# A minibinder against a Chryseobacterium DUF306 protein

A phenylalanine on a helix stood out in the binding site of the target, a DUF306 domain-containing protein from Chryseobacterium. Side chains from two helices of the 93-residue starting minibinder gathered around its ring.

Target sequence: MKQKYFLFLFCSLITVSCMADKEDLIGRYSYHSNQLTDSLILKDDLYIHKIFNKDSLMYEGSGNWNLHANRITLMGFYNNENDPMEEPLSNEAAEKFLMRASCPVYKQGKEITIEINADEGIEYKKEAEKE

Starting binder: NIEASREYLREMEEWALQRLRALSEYEREIKANGDADDESSSAELEKVKRYKQKSRRELRYAERELRELEREEEGNDDDDDDDRRRRRRRRHH

Folding the sequences together gives this model.
């Protein structure tokens, strides 16, 4: 009868800077801090998160991720750089403090970064594929 | 897109509730297994409180924004009611 579903589909914040889609984000990301290597692998709907001290695996977790308004959301994410208290050094300890992380995504050509902590200048950089 | 925004907010709400339940359970475990006067247990309880606060802020934000989306939907349905215009024109004179 009446069309009452004219929902304002124009969120005024839609995608003016939507430079990446989910397909663009799939891949491997990393950053280094002191002797730690933080590795993030994005697959279709699942991420894998690993933290190494040199060659020793210190933490491994996984969860769902999504892209919304140029921000990636990582569910159940262990963010050891955002806690001013001492971080846990084991999977069991980390599981108590998993949070939802929401981080800006920047794309310039094939270069993609995920800004995990802007105040500390910490960002995941997408690794180039060797072909 | 309003449907994508609603789904995003519901996910945030569901996660916040899940984390609050898990952190409350952990808090009980610390109190039951530890001495509340122990410095290690005290520090861990403070960390739990900080994380619960973060989750509560996310929950309140998500609930507020979801209510805002619901109001926008209901407001659109009410814009055609002529009875409301007549009531609004009655004044104190």
């Amino acid at each position: 009868m009446k069309q009452k579903y004219f929902l304002f589909l124009f969120c005024s914040l839609i995608t003016v800077s939507c430079m990446a889609d989910k397909e663009d984000l799939i891949g491997r990301y990393s950053y280094h801090s002191n002797q730690l290597t933080d590795s993030l692998i994005l697959k279709d709907d699942l991420y894998i998160h690993k933290i190494f001290n040199k060659d020793s695996l210190m933490y491994e977790g996984s969860g769902n991720w999504n892209l919304h308004a140029n921000r990636i959301t990582l569910m159940g994410f262990y963010n050891n750089e955002n806690d001013p208290m001492e971080e846990p050094l084991s999977n069991e300890a980390a599981e108590k403090f998993l949070m939802r992380a929401s981080c800006p995504v920047y794309k310039q050509g094939k270069e993609i970064t995920i800004e995990i902590n802007a105040d500390e200048g910490i960002e995941y950089k997408k690794e180039a594929e060797k072909e | 897109n309003i449907e994508a925004s609603r789904e995003y907010l519901r996910e945030m709400e569901e996660w916040a509730l899940q984390r609050l339940r898990a952190l409350s359970e952990y808090e009980r475990e610390i109190k039951a297994n530890g001495d509340a006067d122990d410095e290690s247990s005290s520090a861990e309880l403070e960390k739990v409180k900080r994380y619960k606060q973060k989750s509560r802020r996310e929950l309140r934000y998500a609930e507020r924004e979801l209510r805002e989306l619901e109001r926008e939907e209901e407001g659109n349905d009410d814009d055609d009611d002529d009875d409301r215009r007549r009531r609004r024109r009655r004044r104190h004179h």

That phenylalanine was target F97. Further along the site, binder helix 1 lay against target H68, M75 and R100, while helix 2 reached M99 and R100. All complexes were predicted, and their effects on binding were judged by computation, with nothing measured. Each variant was made from the parent sequence, meaning the best design up to that point.

## The binder tyrosines facing target R100 and F97

The first variant was Y8H/Y61W. Binder Y8, on helix 1, had rested against target H68 and R100 and hydrogen-bonded to R100, while Y61, on helix 2, had no consistent partner. What followed for predicted binding was severe impairment. The variant could not be placed reliably on the target. Histidine may have been too short to replace tyrosine, although Y61W could also have contributed.

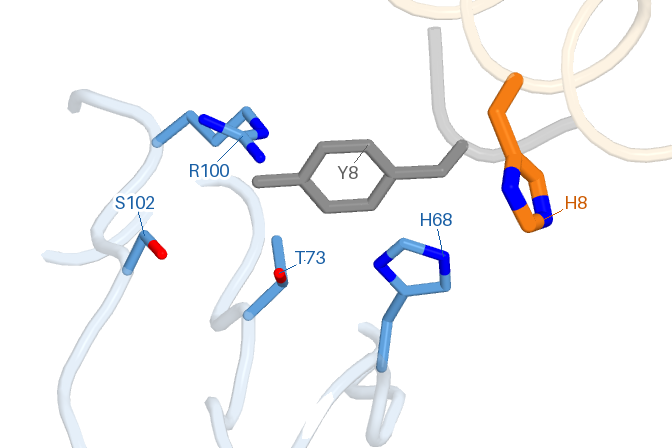
Binder Y8H overlaid on the parent pose, with the old side chain gray, the new one orange, and target H68, T73, R100 and S102 blue. Here and below, any dashes link polar atoms that lie close in one sampled model; the text goes by what most predictions agree on, which may be fewer bonds.

Y8H/M12Q repeated the histidine and also replaced binder M12, which had lain against target R100 one helical turn along. When it came to this pair, modelled binding got much worse. No dependable binding mode emerged. Two neighbours of the same arginine had changed at once, so their effects could not be separated, but Y8H was now common to two large losses.

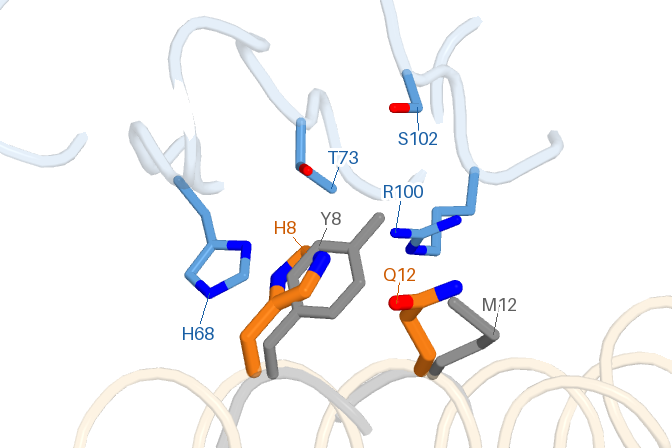
Binder Y8H/M12Q overlaid on the parent pose, beside target H68, T73, R100 and S102.

Y51F/R90A removed the hydroxyl from binder Y51, which had sat on helix 2 against target F97 and M99, and shortened a loop arginine with no regular target contact. What these mutations did to predicted binding was weaken it greatly. The position of the binder became uncertain. Phenylalanine keeps the aromatic ring, so the hydroxyl may have mattered, though the starting contacts did not show why.

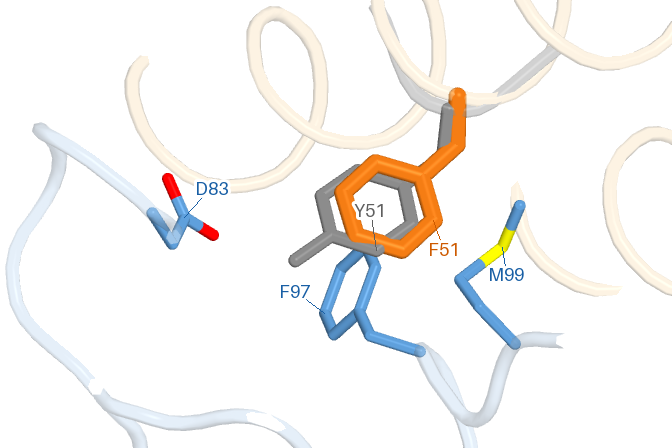
Binder Y51F superimposed on the parent pose, with target D83, F97 and M99.

In Y51F/R86F, the same change beside target F97 and M99 was paired with one at binder R86, a helix 3 residue without a lasting partner on the target. The computed outcome for binding was a decline, again with no trustworthy pose. Two losses with different companion mutations made the missing hydroxyl the likelier cause.

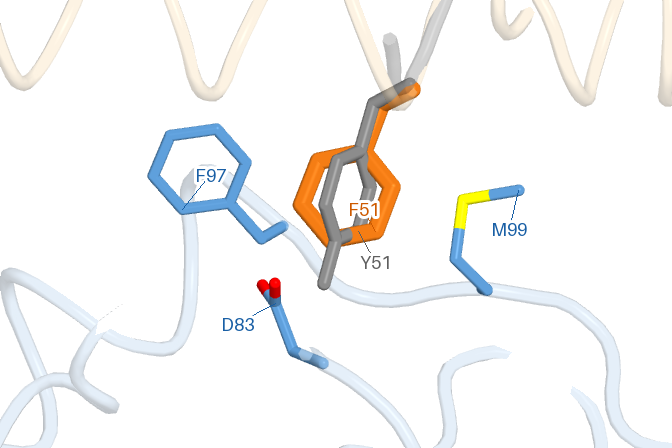
Target D83, F97 and M99 around binder Y51F, shown on the parent pose.

N1V/Y8S altered the binder's first residue, which had no stable contact, and the tyrosine lying against target H68 and R100. The expected effect on affinity was strongly detrimental. The complex was too uncertain for new contacts to be read. Serine retains a hydroxyl but holds it close to the backbone, which suggested that position 8 needed the reach and surface of the ring.

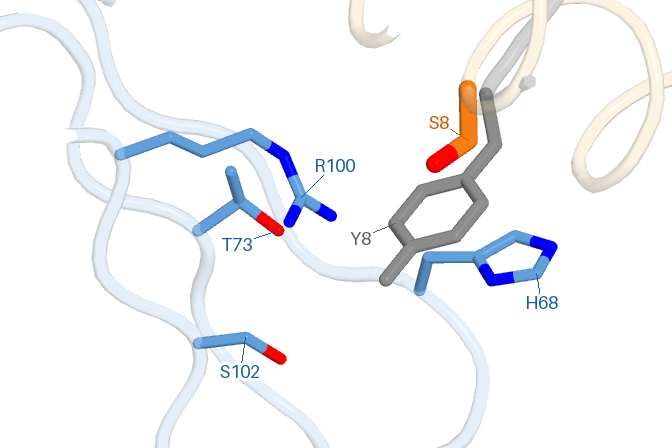
Binder Y8S placed on the parent pose, near target H68, T73, R100 and S102.

## The surface from target M75 to K96 and F97

The binder was next changed by M12W/W15L. Its M12 had touched target R100, and its W15 had covered M75, G76, M99 and R100. Impaired binding followed in the prediction, and no clear pose remained. Leucine probably could not cover the patch spanned by the broad indole, and a tryptophan one turn earlier may have added crowding.

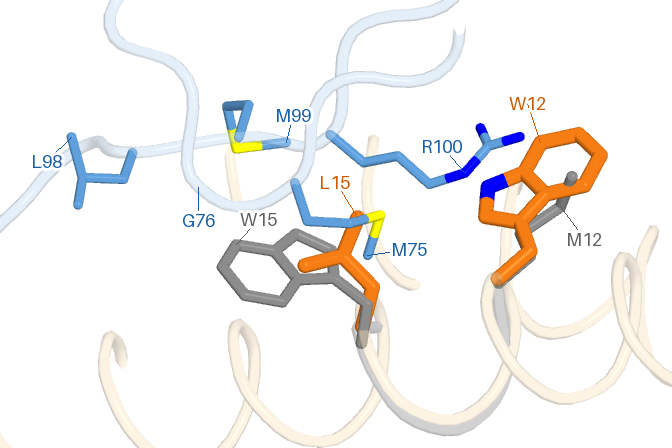
Binder M12W/W15L overlaid on the parent pose, with target M75, G76, L98, M99 and R100.

Y26R/E58A involved both contacting helices: binder Y26 had leaned on target K96 and F97, and binder E58 had formed a salt bridge with target R100. With these two mutations, predicted binding got far worse. The binder found no well-defined position. Electrostatics offered a plausible reason, since a positive charge had been added near a lysine and a negative one removed near an arginine. Lost aromatic packing could also have counted.

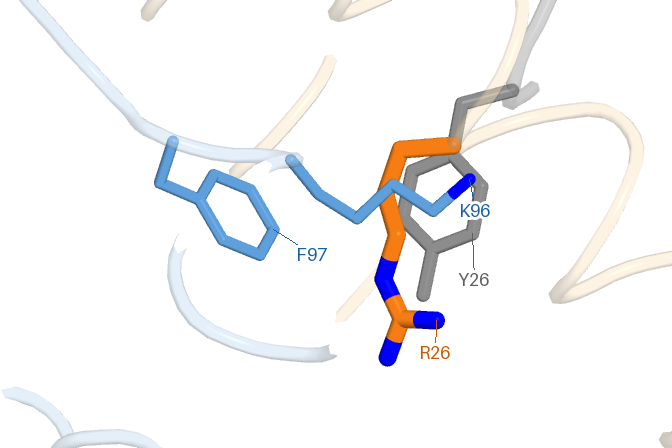
Binder Y26R superimposed on the parent pose, next to target K96 and F97.

L23I/Y51N changed two binder residues that had flanked target F97, with Y51 also reaching M99. What the pair did in the model was weaken binding sharply, leaving no reliable arrangement. Asparagine offers little surface to a phenyl ring, and β-branched isoleucine suits a helix less well than leucine, so either could have loosened the fit.

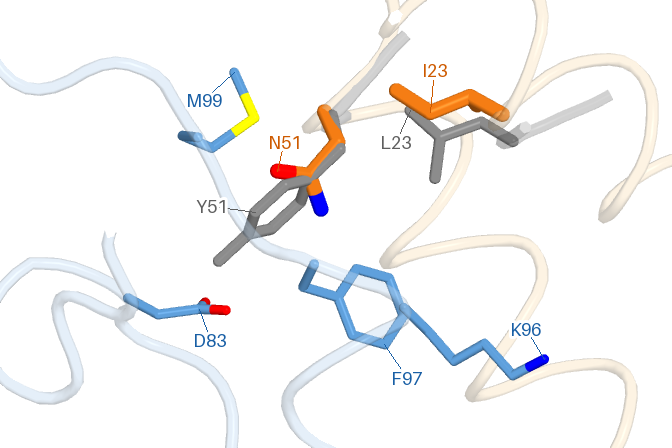
Binder L23I/Y51N shown on the parent pose, with target D83, K96, F97 and M99.

Another change, Y8V/E73W, replaced the binder tyrosine beside target H68 and R100, along with a helix 2 glutamate that had no persistent contact. The predicted outcome was a steep decline in binding. The resulting pose was doubtful. Histidine, serine and valine at position 8 had all accompanied large losses, consistent with a need for the whole tyrosine side chain, although none was tested alone.

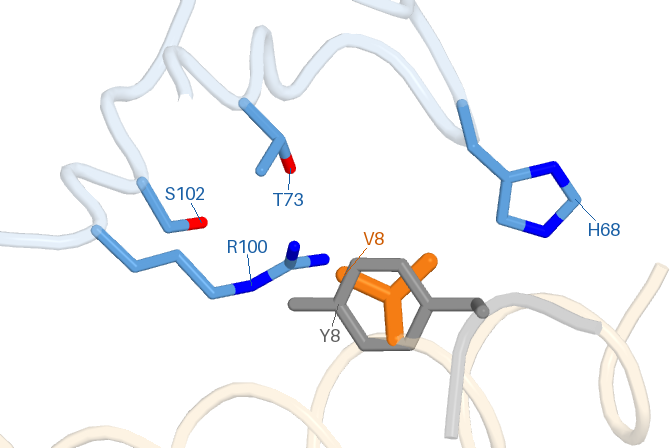
Binder Y8V with target H68, T73, R100 and S102.

Y26W/K47V enlarged binder Y26, which had met target K96 and F97, and shortened binder K47, which had lain along F97. The computed effect on affinity was heavily detrimental. No convincing complex was obtained. The indole may have been too bulky, or valine too short to replace the hydrocarbon stretch of lysine against the ring.

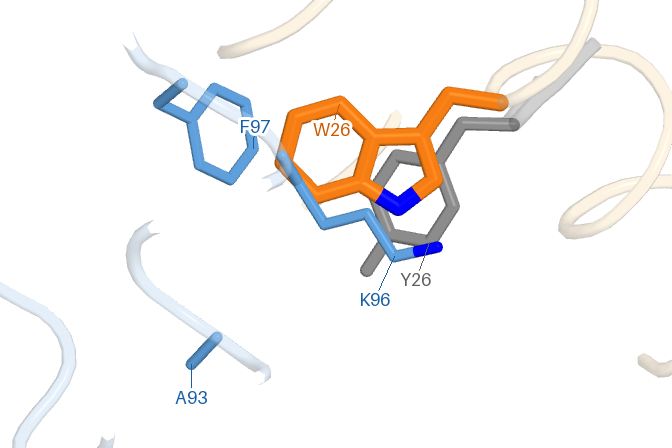
Binder Y26W overlaid on the parent pose, near target A93, K96 and F97.

A4M/M12W added bulk to binder helix 1, where A4 had only grazed target H68 and M12 had contacted R100. What followed was a predicted impairment of binding, with the placement unresolved. Both variants containing M12W had now lost ground, hinting that the space beside target R100 did not suit so large a ring.

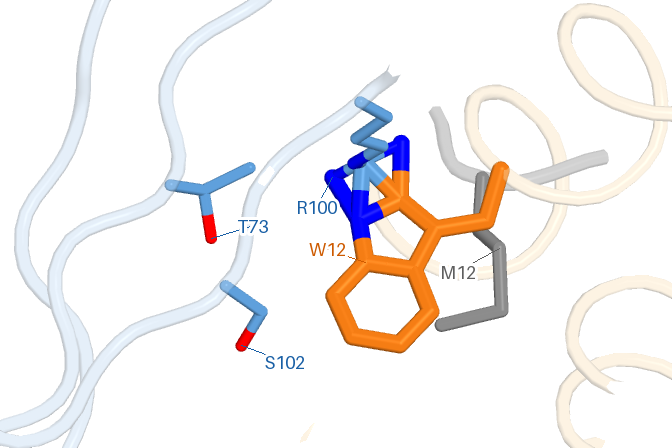
Binder M12W with target T73, R100 and S102.

E11F/Y51S replaced binder E11, which had rested on target M75, and binder Y51, the neighbour of F97 and M99. As for modelled binding, it got much worse. There was no credible pose to inspect. Serine probably left a gap where the tyrosine ring had been, though the share due to E11F was unknown. The starting design remained the parent sequence.

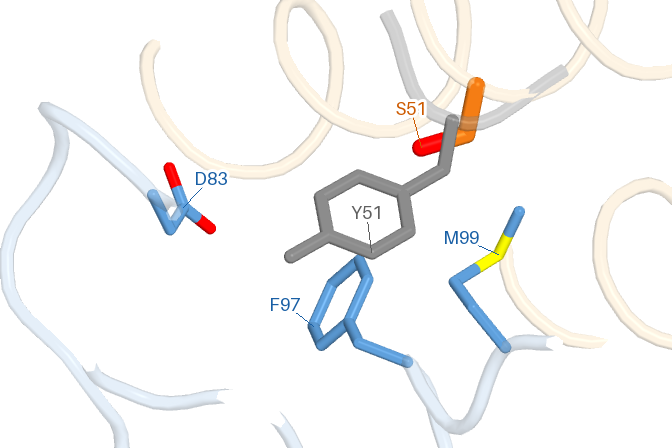
Binder Y51S placed on the parent pose, beside target D83, F97 and M99.

## The target backbone near L98 and the Y78 loop

R19A/R50K removed two binder arginines. R19, on helix 1, had hydrogen-bonded to the backbone of target E95, K96 and L98, whereas R50, on helix 2, had no regular partner. What these mutations did to predicted binding was strengthen it greatly, and the variant became the parent sequence.

Binder A19 only brushed target L98 and M99, and binder K50 made a glancing contact with N82. The gains appeared elsewhere: binder E44 settled against target L89, and binder K47 hydrogen-bonded to target Y78. One reading was that the long R19 had propped the binder away despite its hydrogen bonds, and that alanine let helix 2 seat against the target's loops. Neither mutation was tested separately, so the credit belonged to the pair.

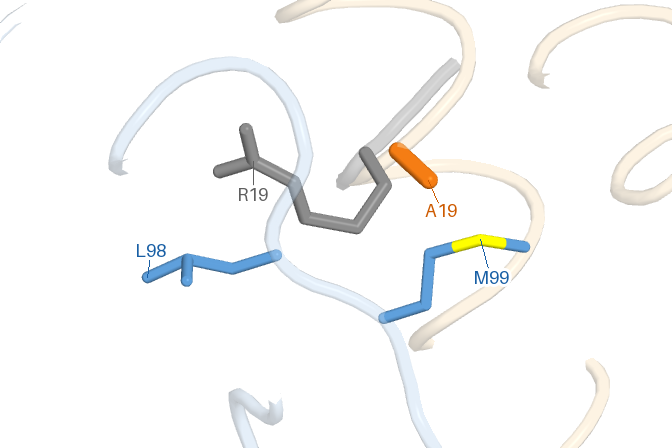
Binder R19A with the two binders superimposed, beside target L98 and M99.

The change E11F/Y51I was made to this new parent sequence. Here binder E11 had touched target M75 and formed a salt bridge with R100, while binder Y51 had hydrogen-bonded to the backbone of target N79 and pressed against F97 and M99. The outcome was a large decline in computed binding, and the pose was no longer dependable. Both replacements were nonpolar and could supply neither the salt bridge nor the hydrogen bond, which may explain the loss.

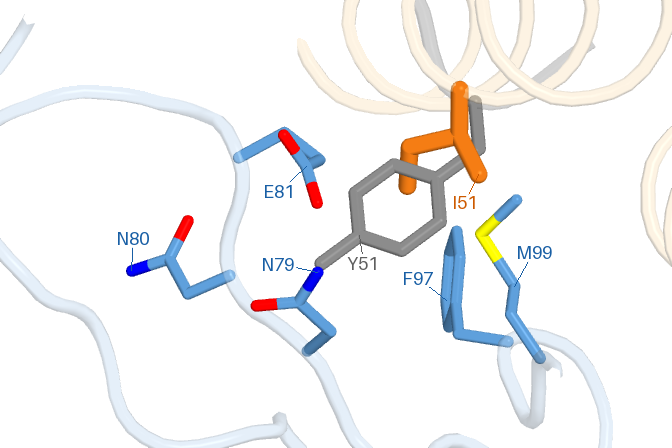
Binder Y51I overlaid on the parent pose, with target N79, N80, E81, F97 and M99.

K47R/Y51H changed two binder residues that had shared target F97. K47 had also hydrogen-bonded to target Y78, and Y51 had reached M99 and the N79 backbone. The expected effect on affinity was detrimental. Binder R47 preserved both contacts of the lysine, but H51 kept only F97. This pointed to the histidine, whose smaller ring apparently could not bridge from the phenylalanine to the loop.

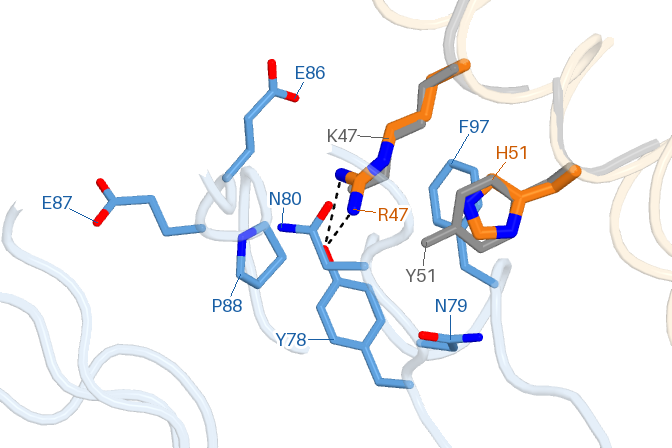
Binder K47R/Y51H with target residues including Y78, N79, N80 and F97.

## Around target R100, L98 and R71

The binder was then changed by M12Q/A43R. Its M12 had still rested against target R100, and A43, on helix 2, had no consistent contact. What followed for predicted binding was enhancement, and both mutations joined R19A/R50K in the parent sequence.

Binder Q12 hydrogen-bonded to both the backbone and the side chain of target R100, while R43 found no lasting partner. Binder Y8 gave up its contacts with R100 and gained a hydrogen bond to target T73, and binder E11 left M75. On helix 2, K50 gained a salt bridge with target D83, and Y51 a hydrogen bond to target Y78.

Glutamine is close to methionine in length but ends in an amide that can donate and accept hydrogen bonds. That made it the likelier contributor, though an indirect effect of A43R was not excluded. The earlier loss with Y8H/M12Q thus probably reflected Y8H or the different parent sequence.

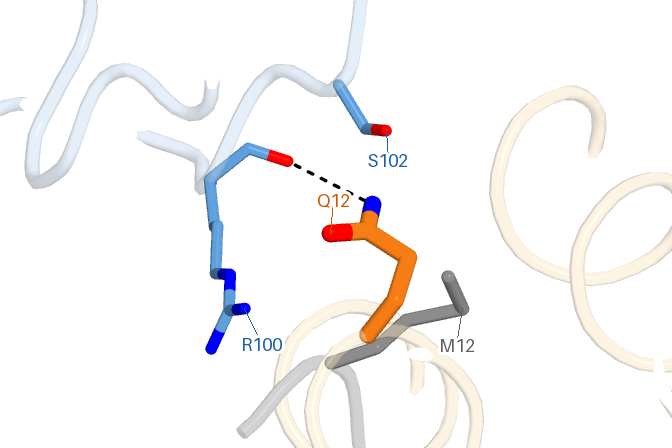
Binder M12Q with target R100 and S102.

A19K/Y61W lengthened binder A19, which had lightly touched target L98, and replaced binder Y61, which by now lay against target R71 and hydrogen-bonded to it. When it came to this variant, predicted binding got far worse, and the parent sequence was retained. No reliable pose was found. Lysine may have restored the crowding suspected with R19. Y61W had also appeared in an earlier large loss, however, so either mutation could have been responsible.

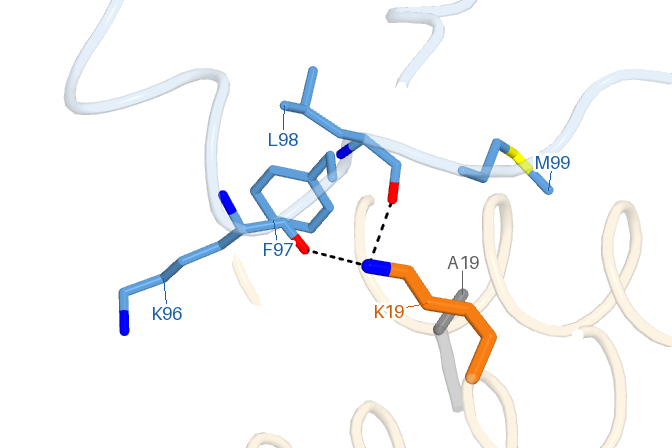
Binder A19K with target K96, F97, L98 and M99.

## The interface as a whole

The best design carried M12Q/R19A/A43R/R50K. Its interface was modelled with confidence, and its predicted binding was far better than that of the starting design.

Final binder: NIEASREYLREQEEWALQALRALSEYEREIKANGDADDESSSRELEKVKKYKQKSRRELRYAERELRELEREEEGNDDDDDDDRRRRRRRRHH

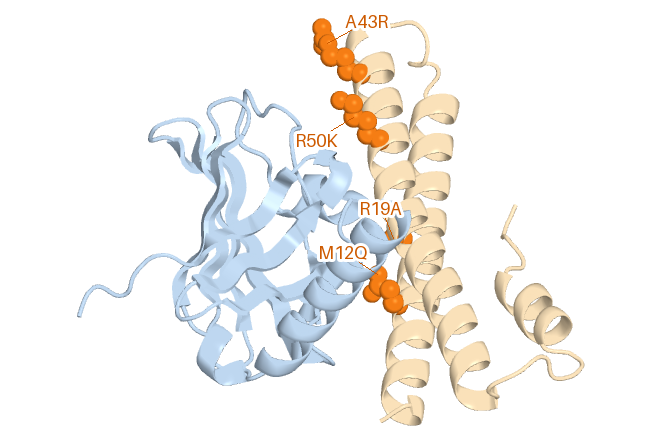
The whole final complex, with the target pale blue, the binder pale orange, and side chains that differ from the start as orange spheres.

The predictions favored a binder that surrounded target F97 with L23, Y26, K47, V48 and Y51, a mix of aromatic rings and aliphatic chains. Tyrosine suited position 51, apparently because it could pack against F97 and also hydrogen-bond to the Y78 loop. Every variant with phenylalanine, histidine, asparagine, serine or isoleucine there fared worse, though each carried a second mutation. Nearby, binder K50, K54 and R57 paired their positive charges with target D83 and E81, although positions 54 and 57 were never varied.

Along the target's strands, the favored binder had tyrosine at position 8 against H68, T73 and S102, and a broad tryptophan at 15 over M75 and R100. It offered target R100 an acid at position 11 and an amide at 12, and met target R71 with tyrosine at 61. Facing target L98, a small alanine at binder position 19 was preferred, even at the cost of hydrogen bonds to the target backbone.

Within the limits of paired mutations, the predictions argued against shrinking binder Y8 or W15, replacing Y51, disturbing the side chains around target F97, putting tryptophan at binder positions 12, 26 or 61, and placing a long basic residue at 19.